# Shaping a nanobody against a CopG-domain protein

The target is a bacterial protein containing a ribbon-helix-helix CopG domain, and the sequence used here may be only one domain of it. The site considered combines a stretch near the N-terminus with a helical region toward the C-terminus, both rich in charged side chains.

Target sequence: MAKRKEDTPWVDVDPTRKIGINVPMPAPLMKKLDYLIEHKAIRSKSSFIRDMVEKAADEEIANLWRLHEAVIAYESRKRR

The binder is a nanobody, a single antibody domain with three binding loops, CDR1, CDR2 and CDR3.

Starting sequence: EVQLVESGGGLVQPGGSLRLSCVGSGRSFRGNMVGWYRQAPGQEPEFLARILTSTVIEYADSVKGRFTISRDLAKSTVYLQMDYLKPEDTAVYYCNALSFLSTEKAWGQGTQVTVSS

Here is the predicted structure of the unmutated complex.
């Protein structure tokens, strides 16, 4: 059953509310994050992870929007 | 459902700046993809900028570096900051919006921008 009234459900969610997940990571990756902190390239693992995940999620959402707009443009030309 | 009103146009000298506003009504506007277009008399409409998500923004090459799109979700408003305006920027400026569930874009009625000495 589709939720037609919430096509962007993240917009009205309280941005200060945090929800945790448990994501075990390979040890070499954690060493890379330690290295980045040591060399002051990033401030913390958690903020870096949140920033990267948000960026990646936004890109995937944008791809869905680009496809949606392309379909609408195609359908509009067919009617005309 | 979504109604859009552009504002902020006017007469400005070359090199000047203007900030256009696109105010949306309706609950779904806050998450919509919003774009800015312009059309001068006798010319085809030109894409300028769009905001797809909080971090994904696209610009036409012709305005990159001079125009900046931004969004204030609390005010249901999308802005187009236009700097270093040239006479070639003279046009009627339109915003539009699209939700994932809609099959048609919503358009405003436009705001005139005139760049002249």
């Amino acid at each position: 059953m589709a939720k037609r009234k919430e096509d962007t459900p993240w917009v009205d969610v309280d941005p200060t509310r945090k929800i945790g997940i448990n994501v075990p990571m390979p040890a070499p990756l954690m060493k890379k994050l330690d290295y980045l902190i040591e060399h002051k390239a990033i401030r913390s693992k958690s903020s870096f992870i949140r920033d990267m995940v948000e960026k990646a999620a936004d890109e995937e959402i944008a791809n869905l929007w680009r496809l949606h707009e392309a379909v609408i443009a195609y359908e509009s030309r067919k009617r005309r | 459902e979504v109604q859009l009103v552009e504002s902020g146009g006017g007469l400005v000298q070359p090199g000047g700046s203007l900030r256009l506003s696109c105010v949306g009504s309706g609950r779904s506007f806050r998450g919509n993809m919003v774009g800015w277009y312009r059309q001068a008399p006798g010319q085809e409409p030109e894409f300028l900028a769009r905001i797809l998500t909080s971090t994904v923004i696209e610009y036409a090459d012709s305005v990159k570096g001079r125009f900046t799109i931004s969004r204030d979700l609390a005010k249901s408003t999308v802005y187009l900051q236009m700097d270093y305006l040239k006479p070639e920027d003279t046009a009627v400026y339109y915003c539009n919006a699209l939700s994932f569930l809609s099959t048609e874009k919503a358009w405003g009625q436009g705001t005139q921008v005139t760049v002249s000495s």

Residues are numbered sequentially along each chain, not by an antibody scheme. All structures and outcomes described here are computed predictions, not measurements. Each mutant is made from the best design so far, called the parent, and is compared with it.

## CDR1 and the middle of CDR3

The first swap is R30H in CDR1. The starting design has no reliable placement on the target, so none of its residues, Arg30 included, can be assigned a partner. The swap is predicted to be neutral, and the parent stays. The shorter, mostly uncharged histidine leaves the placement unresolved.

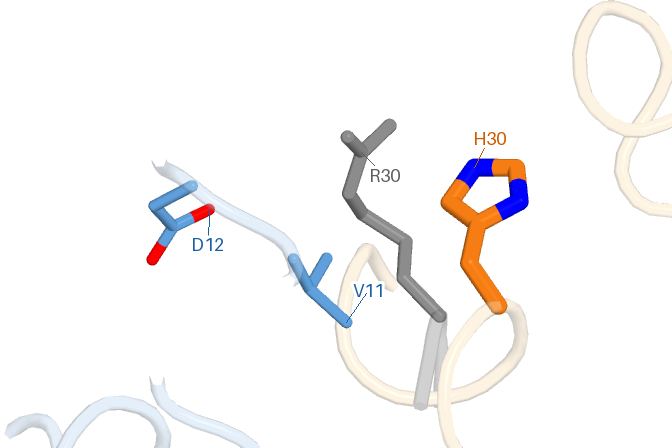
R30H near target Val11 and Asp12, with the old side chain in gray, the new one in orange and target residues in blue. In every panel, a dashed line is a polar contact in that particular model; the text counts only contacts that most of the models share.

In CDR3, L101Y exchanges a leucine with no established contacts for tyrosine. Computed binding hardly moves, and the swap is dropped. An aromatic ring with a hydroxyl is not enough to settle the nanobody.

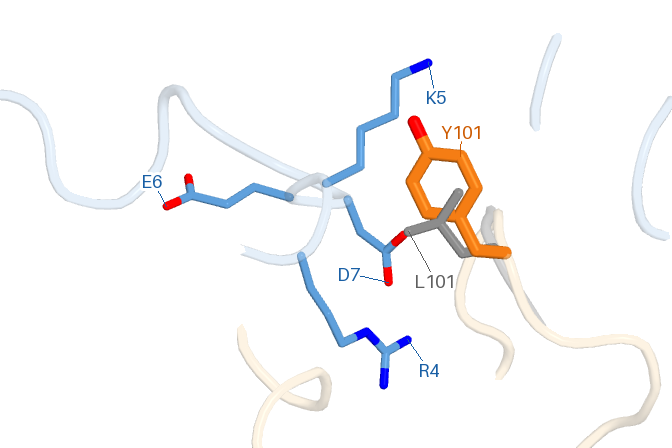
L101Y beside target Arg4, Lys5, Glu6 and Asp7.

F100T and L101M together replace neighbouring hydrophobic CDR3 residues whose partners are undefined. The predicted effect is neutral, and neither is kept. This mutant does take up a defined position: Thr100 lies against target Asp7 and hydrogen-bonds to it, while Met101 rests on target Lys5. Plausible contacts evidently need not make a better design.

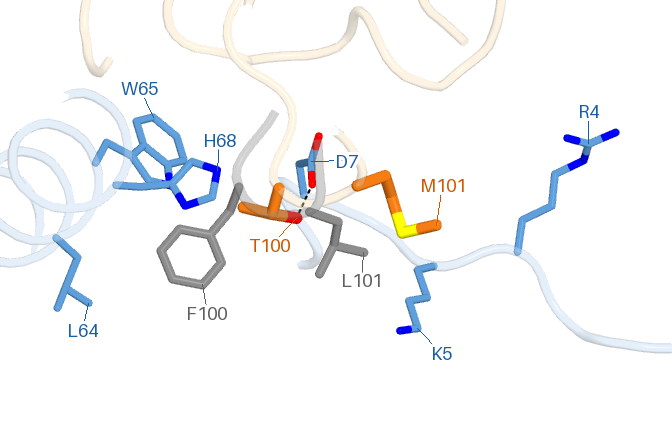
F100T and L101M with target Lys5, Asp7, Trp65 and His68.

L101F puts a purely hydrophobic ring in place of the same leucine. The modelled interaction is about as strong as before, so leucine remains. As with tyrosine, the docking is uncertain, which suggests that aromatic bulk here offers little.

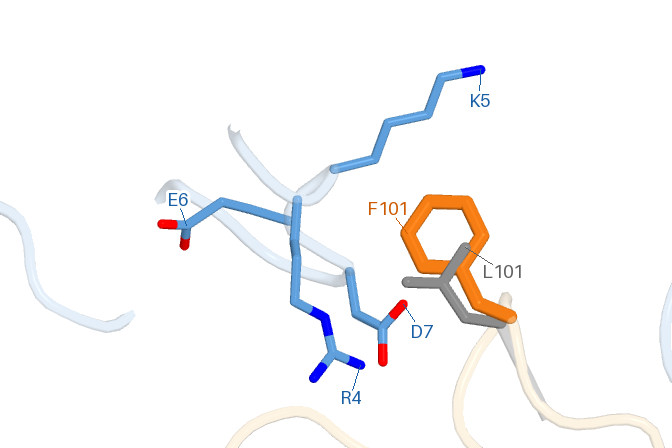
L101F beside the target stretch from Arg4 to Asp7.

G31T and F100I introduce β-branched side chains in CDR1 and CDR3, where the old residues have no assignable contacts. Computed binding goes down, and the pair is discarded. Losing glycine's flexibility or phenylalanine's ring could be responsible, but there is no dependable complex to consult.

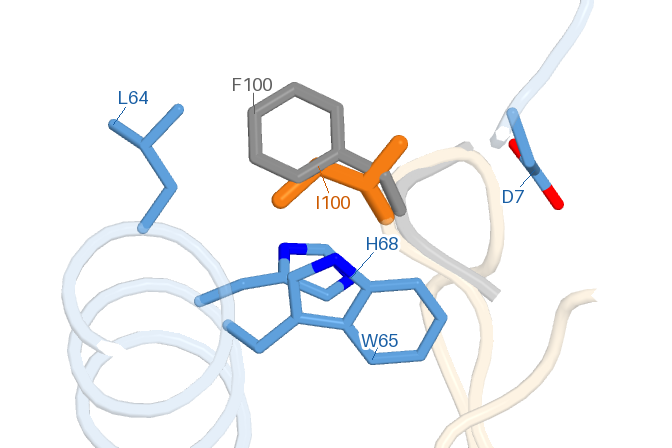
F100I among target Asp7, Leu64, Trp65 and His68.

## The stem of CDR3, and CDR2

L98A shortens a CDR3 leucine while S99D adds negative charge beside it, again at positions with unknown partners. The pair is predicted to be deleterious and is set aside. The mutant cannot be placed reliably, so contacts do not explain the decline.

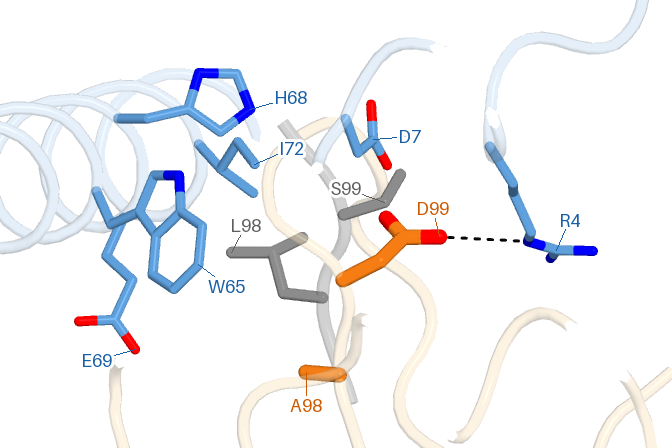
L98A and S99D with target Asp7, Trp65, His68, Glu69 and Ile72.

L52F in CDR2 and L98D in CDR3 make one leucine aromatic and the other acidic; neither has a known contact in the parent. The modelled interaction gets weaker, and the parent stands. The docking remains unclear. Both mutants that remove Leu98 do worse, hinting that its hydrophobic side chain matters, although each carries a second swap.

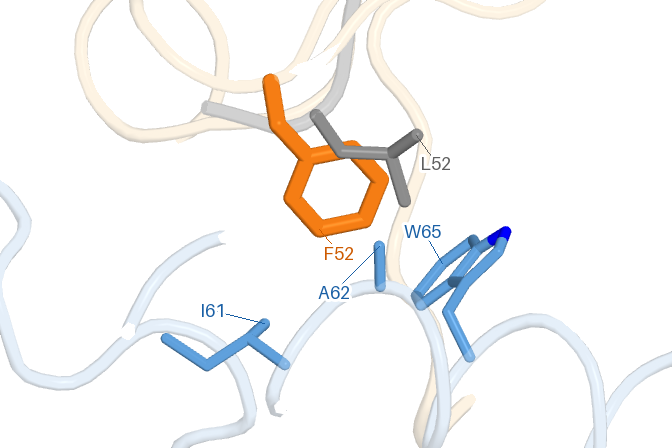
L52F near target Ile61, Ala62 and Trp65, with the old binder superimposed on the new pose.

E58D shortens a CDR2 glutamate of undetermined role while keeping its charge. Computed binding stays level, and the swap is not retained. With the complex still ill-defined, this says little about the reach needed here.

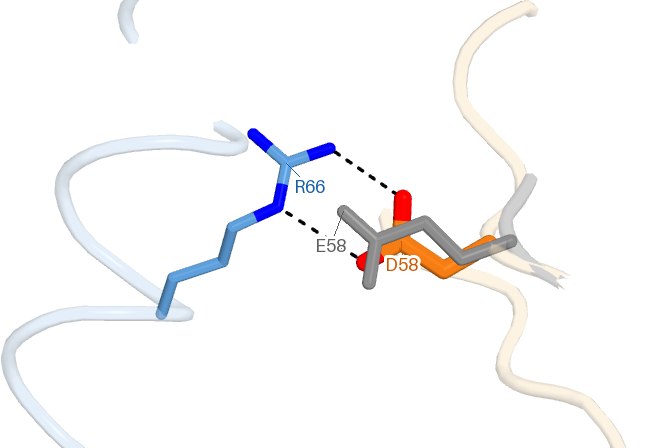
The binder's E58D swap beside target Arg66.

## Across the three loops

G31T now comes with L101I, which changes the branching of Leu101; neither old residue has a defined partner. The combination is predicted to be neutral and is left behind. No clear pose emerges. The tolerance of Thr31 here casts some suspicion on F100I in the earlier pair, without isolating it.

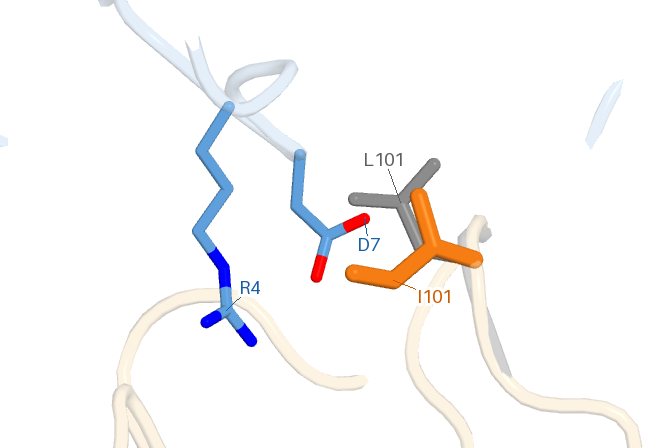
L101I next to target Arg4 and Asp7.

S54R and L101R bring positive charge to CDR2 and CDR3, at positions whose contacts in the parent are unknown. The modelled interaction is essentially unchanged, and the parent is retained. The mutant nevertheless has a defined pose, with salt bridges from Arg54 to target Glu54 and from Arg101 to target Asp7. The cost of stripping water from these charges may offset their attraction.

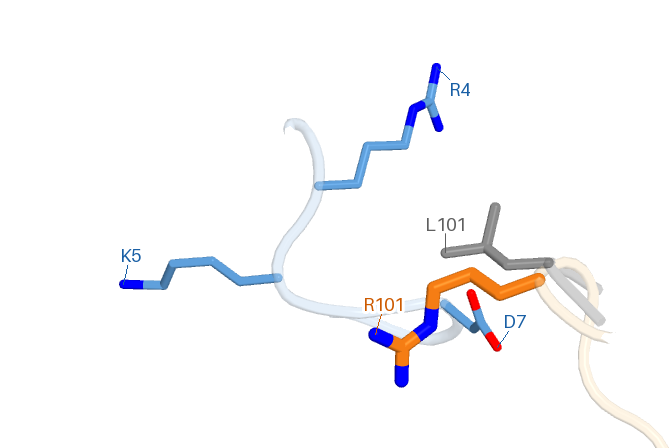
L101R with target Arg4, Lys5 and Asp7.

G31F places a large ring on the CDR1 glycine, which has no identifiable partner. Computed binding is much the same, so glycine stays. The extra hydrophobic surface does not fix the nanobody in position.

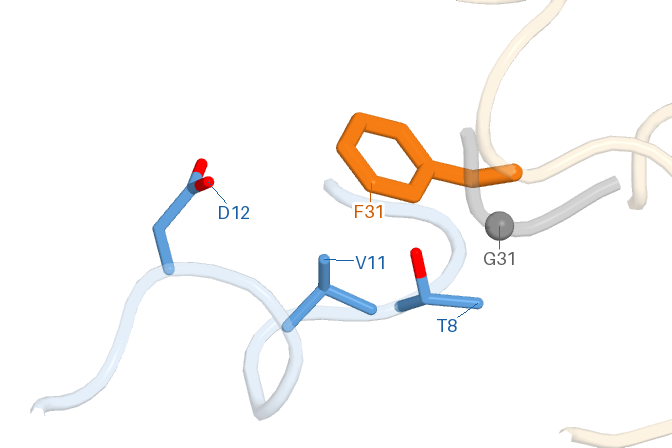
G31F near target Thr8, Val11 and Asp12.

V56F enlarges a CDR2 valine whose surroundings on the target are uncertain. The predicted effect is negative, and valine is kept. The ring may be too bulky, although the mutant offers no trustworthy structure to confirm this.

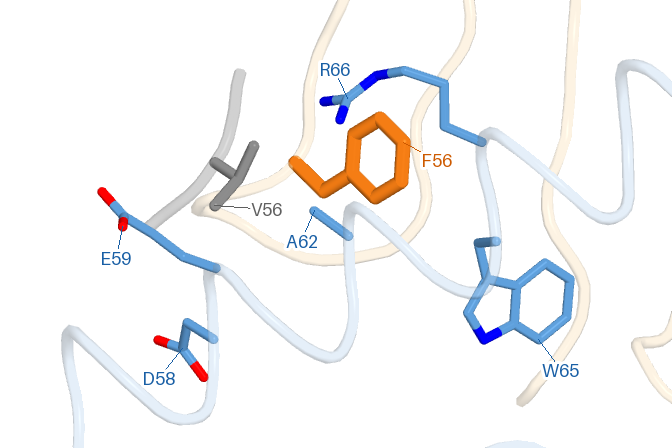
V56F with target Asp58, Glu59, Ala62, Trp65 and Arg66.

L101Q replaces Leu101, still without assigned contacts, with an uncharged polar amide. Computed binding goes up sharply, and this mutant becomes the parent. The nanobody now has a defined pose, yet Gln101 only grazes target Arg4 and Asp7, so its contacts do not explain the size of the gain. An amide may suit this mixture of charges better than leucine or an aromatic ring does. Methionine, isoleucine and arginine bring no gain either, though each is tested alongside another swap.

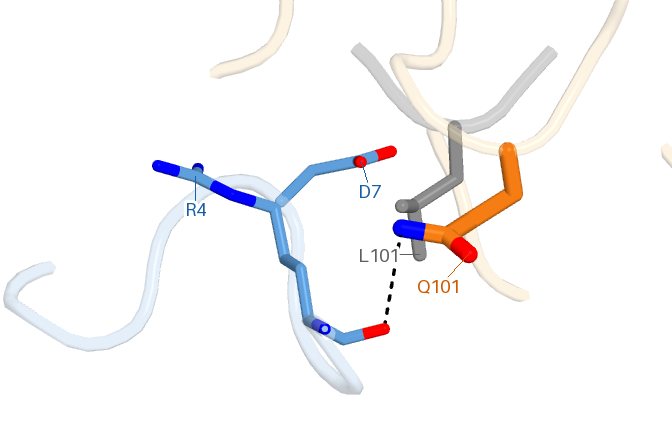
L101Q beside target Arg4 and Asp7.

## CDR1 and CDR2

S28N alters a CDR1 serine that just brushes target Asp7. The swap is predicted to be beneficial and is carried forward. Asn28 makes equally little contact, but binder Gln101 now hydrogen-bonds to Asp7. Meanwhile, binder Arg30 and Met33 lose their packing against target Val11 and Glu69, respectively. The benefit is probably indirect, perhaps through a small shift in how the loops sit.

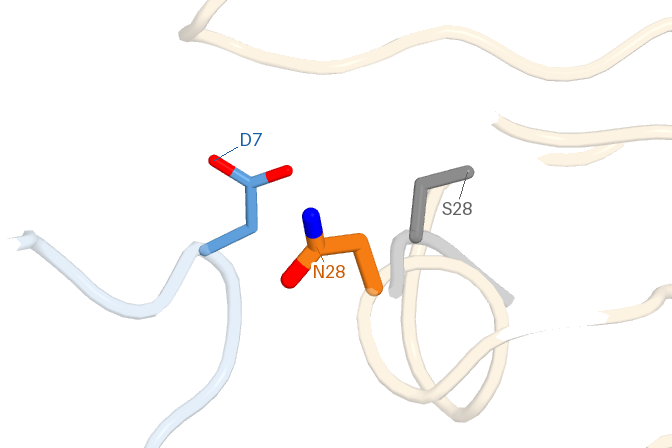
S28N near target Asp7.

T53A and S54R change adjacent CDR2 residues. In the parent, Thr53 hydrogen-bonds to target Asp58 and lies against it, Ile61 and Ala62, whereas Ser54 scarcely reaches Asp58. The modelled interaction gets stronger, and both swaps join the parent.

Ala53 keeps only the packing against Asp58, while Arg54 forms a salt bridge with target Glu54. Binder Thr55 also gains packing and a backbone hydrogen bond with Asp58. The smaller alanine may let the loop settle as arginine reaches along this acidic patch. Neither swap can take sole credit, and the same salt bridge brings no predicted gain in the earlier mutant with L101R.

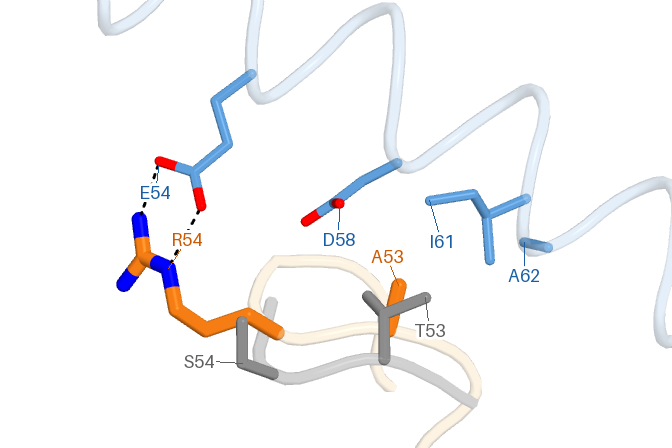
T53A and S54R with target Glu54, Asp58, Ile61 and Ala62.

## Along the target's C-terminal helical region

E104V replaces a CDR3 glutamate that forms a salt bridge with target Arg79. Computed binding goes down steeply, and the swap is rejected. Val104 has no lasting contact with the target. Elsewhere, binder Asn32 loses its hydrogen bond to target Asp7 and its packing against Trp65, and framework Leu73 leaves target Val11. New contacts from binder Phe100 to target His68 and from Gln101 to Asp7 do not compensate. The charge pair probably anchors one edge of the interface and helps align the rest.

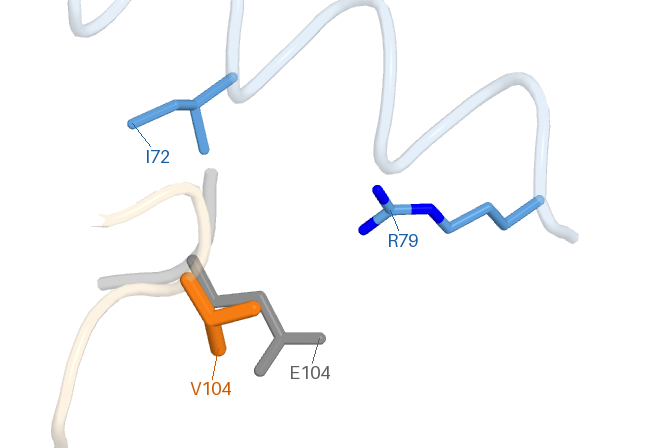
E104V beside target Ile72 and Arg79.

R54K and S99V are made together. Binder Arg54 pairs with target Glu54, while Ser99 hydrogen-bonds to target Asp7 and has a backbone hydrogen bond with His68. The predicted effect is strongly negative, so the parent stays. The mutant no longer docks in a reliable way. Lysine preserves the charge whereas valine removes a hydroxyl, making S99V the likelier cause on chemical grounds, but the two are not tested apart.

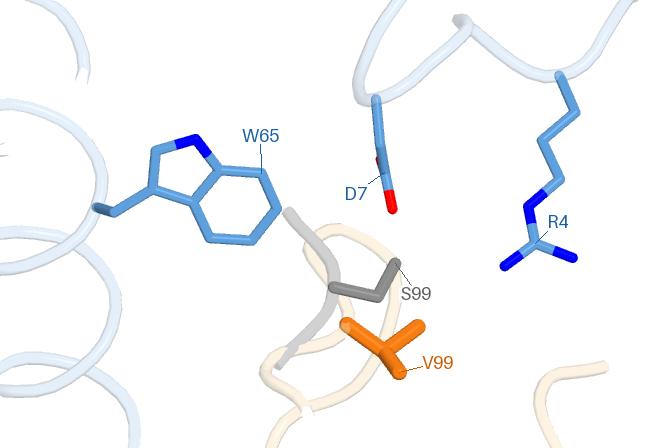
S99V with target Arg4, Asp7 and Trp65.

R27K and L52P affect CDR1 and CDR2. Binder Arg27 lies against the like-charged target Arg4; Leu52 rests on target Ala62 and Arg66 and shares a backbone hydrogen bond with Trp65. The modelled interaction gets much weaker, and both swaps are dropped. Lys27 has no persistent partner, and Pro52 loses Arg66 while keeping the other contacts. Reduced packing at either position, or proline's restriction of the backbone, could account for the loss.

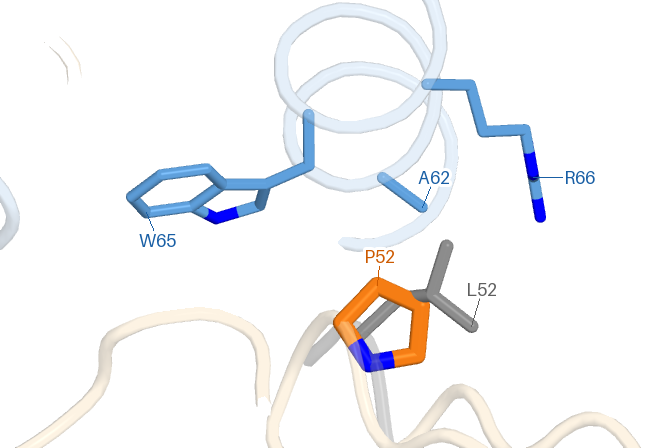
L52P near target Ala62, Trp65 and Arg66.

F100V and S102T both fall in CDR3. Binder Phe100 nestles against target Asp7, Leu64, Trp65 and His68, with a backbone hydrogen bond to Asp7, and Ser102 has a backbone hydrogen bond to His68. The pair is predicted to be highly deleterious and is not adopted. The mutant loses its defined pose. Valine is probably too small to span both parts of the site as the ring does, although branching at position 102 may also disturb the loop.

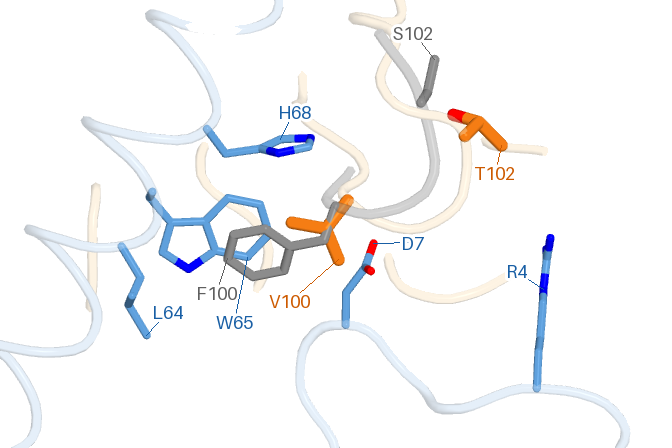
F100V and S102T with target Asp7, Leu64, Trp65 and His68.

## The interface as a whole

The best design carries S28N, T53A, S54R and L101Q. Its computed binding is far better than that of the starting nanobody, and its interface is predicted with moderate confidence.

Final sequence: EVQLVESGGGLVQPGGSLRLSCVGSGRNFRGNMVGWYRQAPGQEPEFLARILARTVIEYADSVKGRFTISRDLAKSTVYLQMDYLKPEDTAVYYCNALSFQSTEKAWGQGTQVTVSS

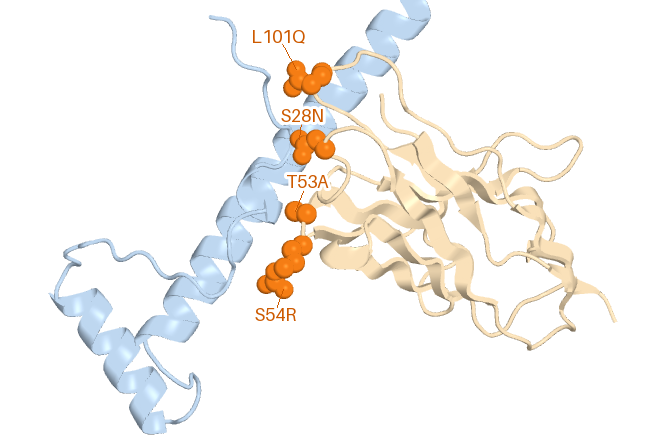
The final complex, with the target in pale blue, the binder in pale orange and side chains that differ from the start as orange spheres.

The predictions favor a binder that surrounds target Asp7 with uncharged hydrogen-bonding groups, here Asn32, Ser99 and Gln101, with Asn28 apparently helping indirectly. Glutamine at 101 gives the largest gain from a single swap. Beside this polar cluster, the model places hydrophobic binder residues against the helical region: Phe100 on target Leu64, Trp65 and His68, Leu98 on Trp65 and Ile72, and Leu52 on Ala62 and Arg66. Keeping them appears preferable, though the evidence comes from paired swaps.

Around that core, the predictions favor complementary charges, most clearly binder Glu104 opposite target Arg79. Binder Arg54, together with a small residue at 53, suits the acidic patch at target Glu54 and Asp58. They argue against removing the acid at 104 or putting a ring at 56 and, less certainly, against proline at 52, losing the hydroxyl at 99, or shrinking the hydrophobic side chains at 98 and 100.